# Shaping a minibinder for a gamma-butyrobetaine hydroxylase-like domain

The binder covers an exposed β-strand edge, a neighbouring hydrophobic patch and the N-terminal loop of its target, a gamma-butyrobetaine hydroxylase-like N-terminal domain-containing protein from Gammaproteobacteria.

Target sequence: MTMTQIRPTDIILHQQSHELEIRFNDGQTYHYPAEFLRVYSPSAEVRGHWGQRAKLEVDKQDVNITELIPVGQYGVKIVFDDGHDSGIYDWDYLYDLGHKQALYWTKYLEKLHEAGHQRRPPAHREGS

Starting binder, 64 residues: HNYEPFTKKEKKRFKKIVKKLKKKYGKKYSRKEIIEHAHFYYPFTARHIGEDGTTRRQRFKFDL

This is the structural model for those sequences.
């Protein structure tokens, strides 16, 4: 049993920009678009199960997070406004997603392209 | 330094966590290590900045 576990020290849910911000106890701060969390949800519905492919989530560009529900001592259930509420994100998973976000996002975009799906261009951030 | 000030309930809970960990692990780990692990159970506050720009606070509490 190690005494040095990753955990949040601060969380900010930004519903205007559709993102979750987490600062971890190692001093790192990550920003997660709600879409990114939604398409990488760890739920069985998204991940698939034995003998099945992971499901490619599409058309989630406008999804937002409506609730954060603590689960045990090392995770949070994230509730999305499209009705998805079955993903339990532990802190280790959130840390990995934050640390490797660019890689995972690139992989997701590649899968969308291979499947013939195209995201609409970003129309937001008019003054940022 | 993103800790909130502990409430009275949270201070009491933290002392219970330290006491429980000392009983279980006091012979294997130093006092400093046990206190550091007890911080894993520290509550923190999530801030929700809503669509209208208002802030709502949600306390994250962790069970042993």
């Amino acid at each position: 049993m190690t005494m040095t576990q990753i955990r949040p020290t601060d969380i900010i849910l930004h519903q205007q920009s559709h993102e979750l911000e987490i600062r971890f106890n190692d001093g790192q701060t990550y920003h997660y678009p709600a879409e990114f969390l939604r398409v990488y949800s760890p739920s069985a519905e998204v991940r698939g199960h034995w003998g099945q492919r992971a499901k490619l989530e599409v058309d989630k560009q406008d999804v937002n997070i409506t609730e954060l529900i603590p689960v045990g001592q090392y995770g949070v259930k994230i509730v999305f406004d499209d009705g998805h509420d079955s993903g339990i994100y532990d802190w280790d998973y959130l840390y990995d997603l934050g640390h490797k976000q660019a890689l995972y996002w690139t992989k997701y975009l590649e899968k969308l392209h291979e499947a013939g799906h195209q995201r609409r261009p970003p129309a937001h951030r008019e003054g940022s | 330094h993103n800790y909130e000030p502990f409430t009275k309930k949270e201070k009491k809970r933290f002392k219970k966590i330290v006491k429980k960990l000392k009983k279980k692990y006091g012979k294997k780990y130093s006092r400093k290590e046990i206190i550091e692990h007890a911080h894993f159970y520290y509550p923190f506050t999530a801030r929700h900045i809503g669509e209208d720009g208002t802030t709502r606070r949600q306390r994250f509490k962790f069970d042993l």

The binder's first strand pairs with the target backbone at Ile11, Leu13 and Gln15. Its second strand lies against target Leu68, Pro70, Val76 and Trp91, and its second helix meets the N-terminal loop and Gln73.

All structures and binding effects here are computed, not measured. Each mutant carries a substitution in the binder and is compared with the reference, the best design so far, initially the starting binder.

## 1. Phe60Pro

What does Phe60Pro do in the second strand?

The mutant is predicted to bind far more weakly. Phe60 rests against target Leu68, Pro70, Val76 and Trp91, whereas the proline mutant cannot be placed reliably. Proline removes both the aromatic ring and a backbone NH, so packing and strand geometry may both suffer.

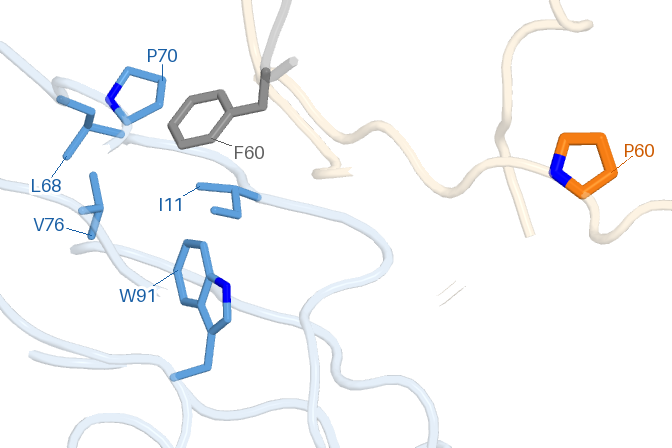
Phe60Pro is overlaid on the reference pose, with the old side chain gray, the new one orange, and target Ile11, Leu68, Pro70, Val76 and Trp91 blue. The close-ups each come from a single predicted structure, whose polar contacts are dashed; a bond that most other predictions lack is treated as absent in the text.

## 2. Phe60Met

How does Phe60Met fare at the same position?

Computed binding goes down, and no dependable pose emerges. Methionine is hydrophobic and compatible with strands, which suggests that the patch around target Val76 and Trp91 also prefers the breadth and rigidity of a ring. Phe60 stays.

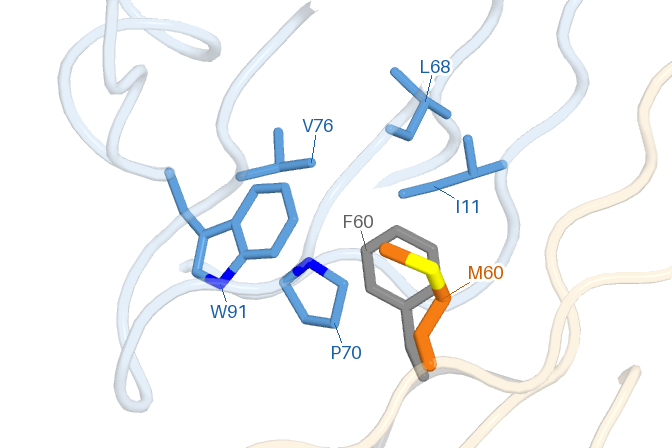
Phe60Met is shown with target Ile11, Leu68, Pro70, Val76 and Trp91.

## 3. Asp63Ser

What follows from Asp63Ser in the binder's C-terminal loop?

Predicted binding is essentially unchanged, so the reference stands. Asp63 only grazes target Gln73, and serine makes no lasting contact. The negative charge appears to contribute little here.

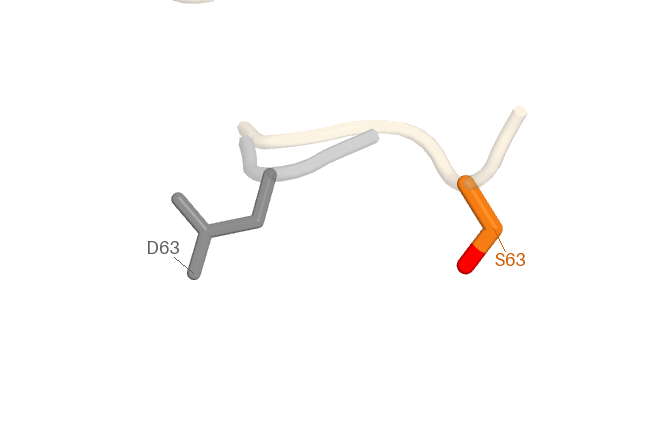
Asp63Ser is shown with the earlier binder overlaid on the new pose and no target residue near enough to draw.

## 4. His37Gln

How does the second helix respond to His37Gln?

The mutant is about as likely to bind, by the model, and is not kept. His37 leans on target Met3, while glutamine finds no regular partner. Contact so near the target's N-terminus may be worth little, since chain ends are often mobile.

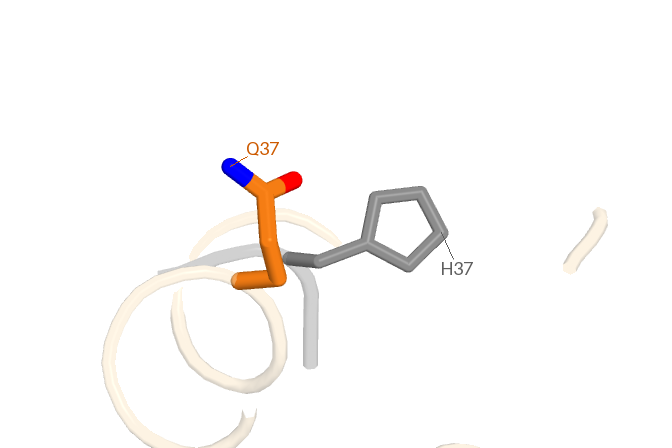
His37Gln is shown with the earlier binder overlaid on the new pose and no target residue within drawing range.

## 5. Glu4Leu

What does Glu4Leu do in the binder's N-terminal loop?

The modelled interface improves, and this mutant becomes the reference. Glu4 has no persistent contact, but Leu4 forms a backbone-to-backbone hydrogen bond with target Asn25 and lies against Asp26 and Gly27. Replacing a carboxylate with a neutral side chain plausibly lets the loop approach the acidic Asp26.

The pose also shifts. Binder Tyr3 reaches target Thr4 and Ile6, and binder Phe44 reaches Trp91, while the backbone of binder Tyr42 loses its hydrogen bond to Arg7. The benefit may therefore extend beyond the leucine's own contacts.

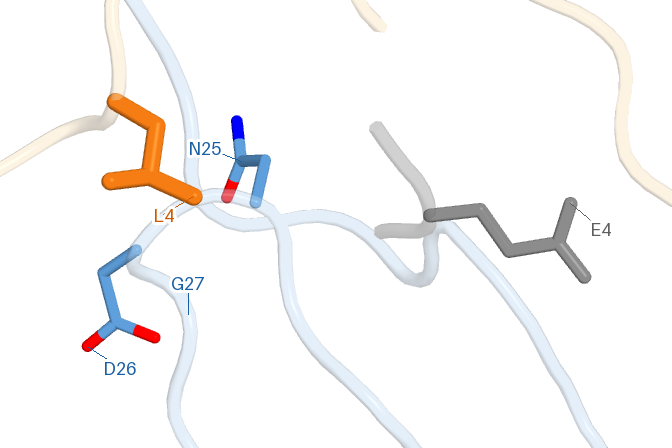
Glu4Leu is shown with target Asn25, Asp26 and Gly27, the earlier binder overlaid on the new pose.

## 6. Tyr41Ser

What is the effect of Tyr41Ser in the second helix?

This mutant is predicted to bind worse. Tyr41 both touches and hydrogen-bonds to target Gln73; serine does neither, probably because it is too short. Elsewhere, binder Thr45 loses its backbone hydrogen bond with target Ile11, and binder Tyr3 gains contact with target Met3 as binder Glu36 loses it.

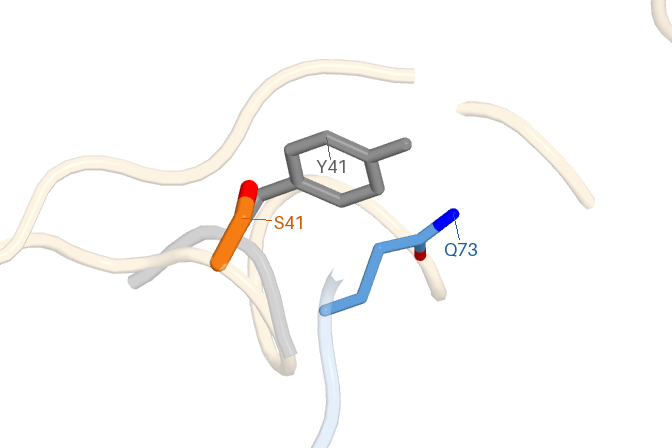
Tyr41Ser is shown beside target Gln73.

## 7. His48Leu

How does His48Leu fare in the first strand?

Computed binding goes down sharply. His48 sits against target Leu13 and Leu68, but with leucine the binder's placement becomes uncertain. Those hydrophobic neighbours do not explain the loss, though histidine's flat shape or polarity may matter.

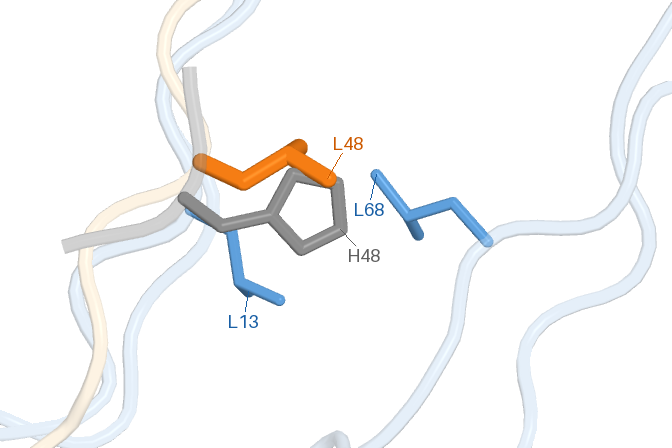
His48Leu is overlaid on the reference pose beside target Leu13 and Leu68.

## 8. Tyr3Ile

What happens with Tyr3Ile, near the binder's N-terminus?

The mutant is predicted to bind more tightly, and Ile3 joins Leu4 in the reference. Tyr3 hydrogen-bonds to the backbone of target Thr4 and contacts Thr4, Gln5, Ile6 and Asn25. Isoleucine retains only the packing against Thr4 and Asn25, so contacts alone do not account for the gain. A compact, branched side chain may settle more easily between these target loops.

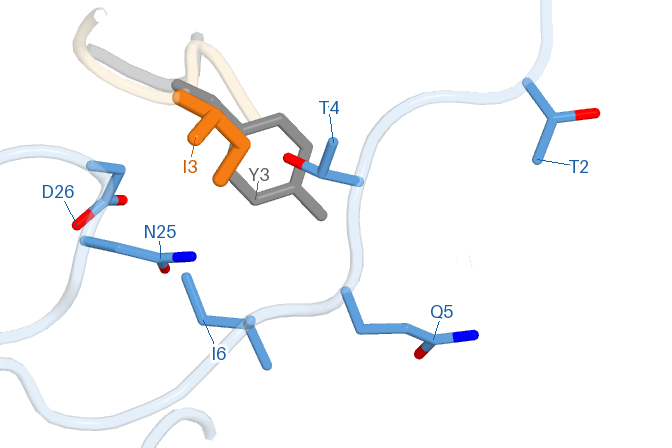
Tyr3Ile is shown with target Thr2, Thr4, Gln5, Ile6, Asn25 and Asp26.

## 9. Tyr41Trp

How does the second helix respond to Tyr41Trp?

The mutant is much less likely to bind, by the model. Tyr41 lies against target Gln73, whereas tryptophan yields no trustworthy pose. Its fused rings may be too bulky for this space.

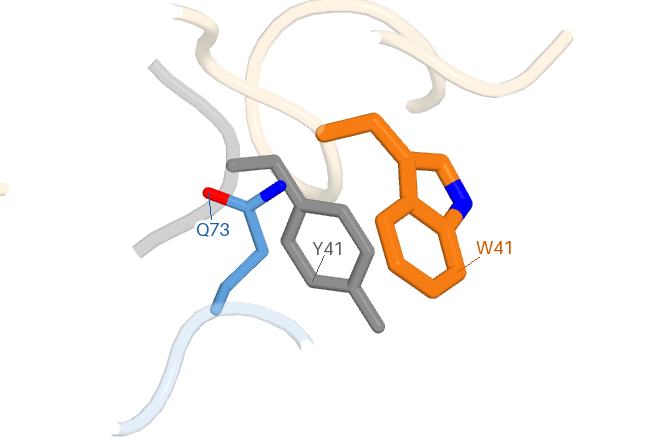
Tyr41Trp is shown beside target Gln73.

## 10. Tyr41Phe

What does Tyr41Phe do at that site?

Computed binding holds roughly level, and the reference keeps tyrosine. Phenylalanine meets target Gln73 as tyrosine does, so the hydroxyl seems dispensable. Together with serine and tryptophan, this points to a preference for a single aromatic ring.

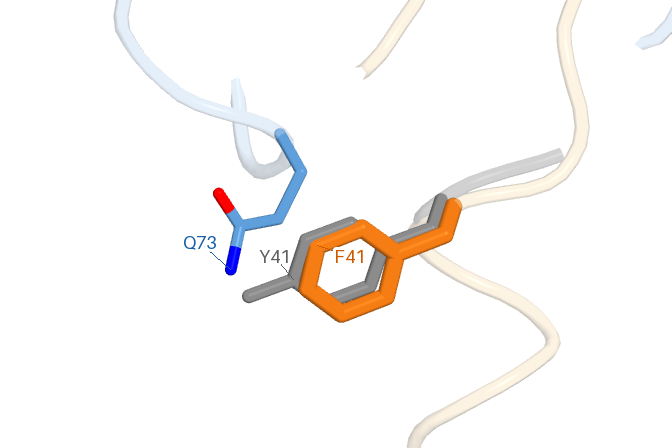
Tyr41Phe is shown beside target Gln73.

## 11. Asp52Thr

What follows from Asp52Thr in the loop between the binder's strands?

The mutant is predicted to bind far worse and has no reliable pose. Asp52 merely brushes target Gln16, too little to explain the result. Aspartate often stabilizes turns, so threonine may disturb the loop that positions the strands.

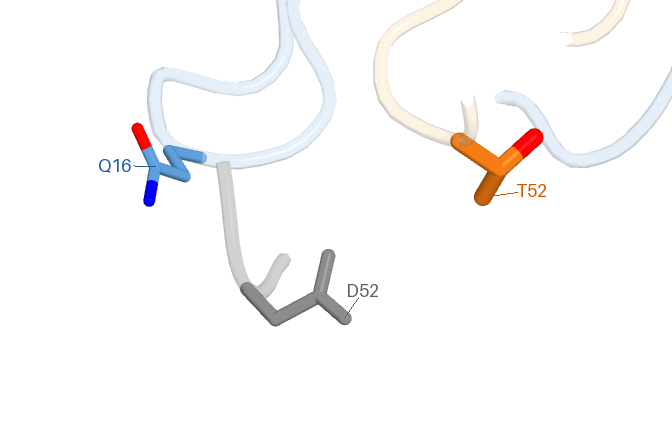
Asp52Thr is overlaid on the reference pose near target Gln16.

## 12. Phe44Tyr

What is the effect of Phe44Tyr in the first strand?

The modelled interface deteriorates severely. Phe44 nestles among target Pro8, Thr9, Ile11 and Trp91. Tyrosine keeps all but Thr9, while binder Tyr41 loses contact with target Gln73. The added hydroxyl may crowd this largely nonpolar site or be costly to bury there.

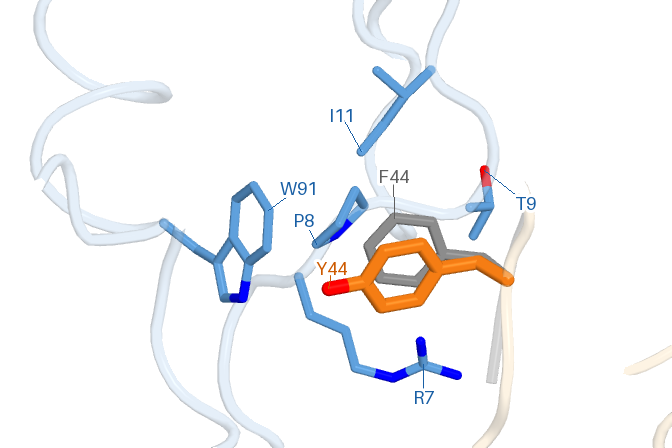
Phe44Tyr is shown with target Arg7, Pro8, Thr9, Ile11 and Trp91.

## 13. Phe44Ser

How does Phe44Ser fare in the same place?

It is predicted to bind much more weakly, and no convincing placement remains. A small polar side chain presumably cannot fill the space that the phenyl ring occupies between target Pro8, Ile11 and Trp91.

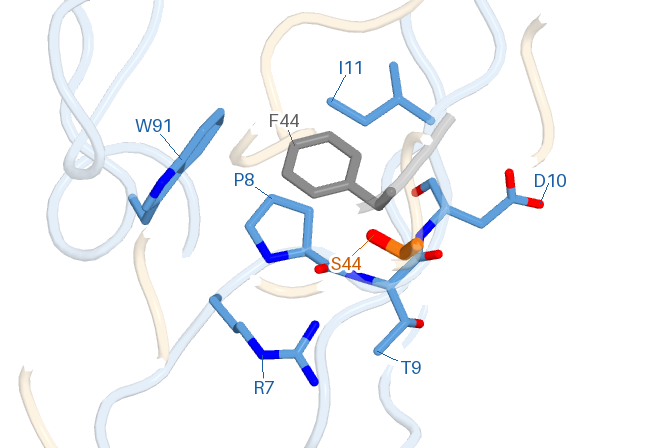
Phe44Ser is overlaid on the reference pose with target Arg7, Pro8, Thr9, Asp10, Ile11 and Trp91.

## 14. Tyr42Leu

What happens with Tyr42Leu, in the loop after the second helix?

Computed binding goes up, and Leu42 is carried forward with Ile3 and Leu4. Leucine contacts target Arg7, as tyrosine does. In addition, binder Glu10 now forms a salt bridge with that arginine, and binder Phe40 rests against it. The smaller side chain may leave room for these residues to gather around Arg7.

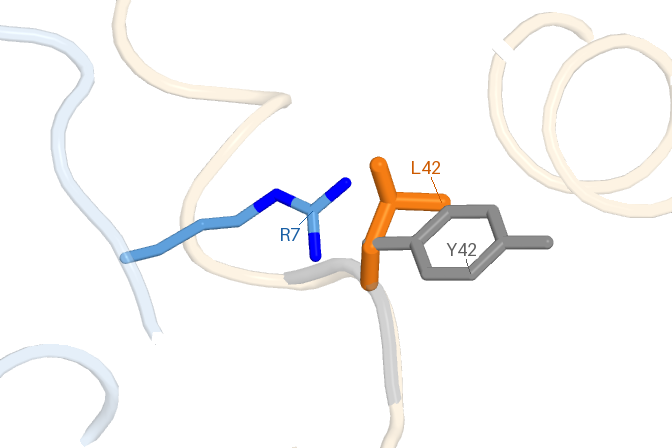
Tyr42Leu is shown beside target Arg7.

## 15. Phe44Leu

How does the first strand respond to Phe44Leu?

By the model, the mutant is far less likely to bind. Leucine still touches target Pro8, Thr9, Ile11 and Trp91, and binder Phe40 and Phe60 gain contacts with target Tyr74 and Ile11, respectively. However, binder Glu10 loses its salt bridge to Arg7, and binder Thr45 its backbone hydrogen bond with Ile11. Taken with tyrosine and serine, this suggests that phenylalanine's exact shape keeps the surrounding interface aligned.

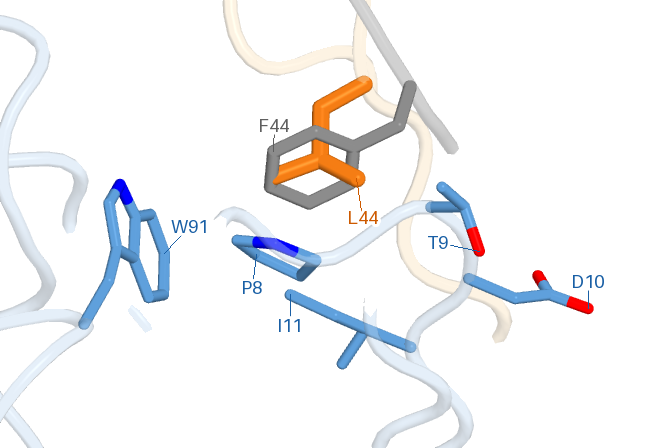
Phe44Leu is shown with target Pro8, Thr9, Asp10, Ile11 and Trp91.

## 16. Arg47Asp

What does Arg47Asp do in the first strand?

Predicted binding stays about the same, and the substitution is not adopted. Arg47 forms a salt bridge with target Asp10 and lies against Ile12; aspartate gives up both and puts a like charge near Asp10. The backbone hydrogen bonds with target Ile11 and Leu13 survive and may matter more. Binder Thr45 also gains a hydrogen bond to Asp10, and binder Phe40 a contact with target Tyr74, which could compensate.

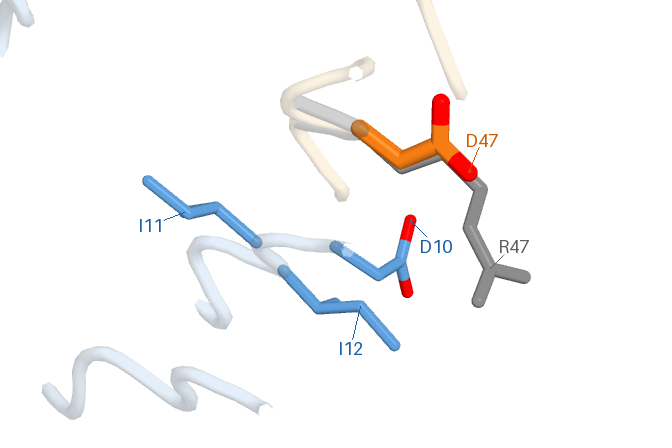
Arg47Asp is shown with target Asp10, Ile11 and Ile12.

## The final design and what the target wants

The best design is Tyr3Ile + Glu4Leu + Tyr42Leu. It is predicted to bind far better than the starting binder, with a confidently modelled interface.

Final sequence: HNILPFTKKEKKRFKKIVKKLKKKYGKKYSRKEIIEHAHFYLPFTARHIGEDGTTRRQRFKFDL

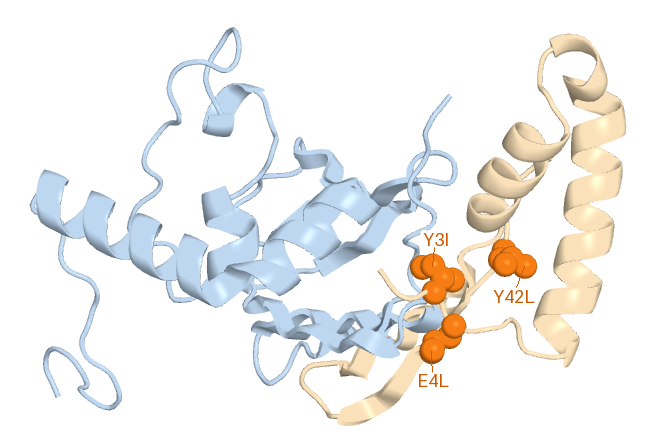
The final complex shows the target in pale blue and the binder in pale orange, with side chains that differ from the start as orange spheres.

The predictions favor a binder that pairs its backbone, through residues 45, 47 and 49, with target Ile11, Leu13 and Gln15, and sets Phe44 and Phe60 against the hydrophobic surface around target Trp91. They also favor keeping binder His48, Asp52 and either tyrosine or phenylalanine at position 41, facing target Gln73. In the binder's loops, aliphatic side chains do best among those tried: Ile3 and Leu4 near target Asn25, and Leu42 beside target Arg7.

Binder positions 37, 47 and 63 tolerate the substitutions tested, even a charge reversal at 47. The predictions argue against proline or methionine at 60, tyrosine, serine or leucine at 44, serine or tryptophan at 41, leucine at 48 and threonine at 52.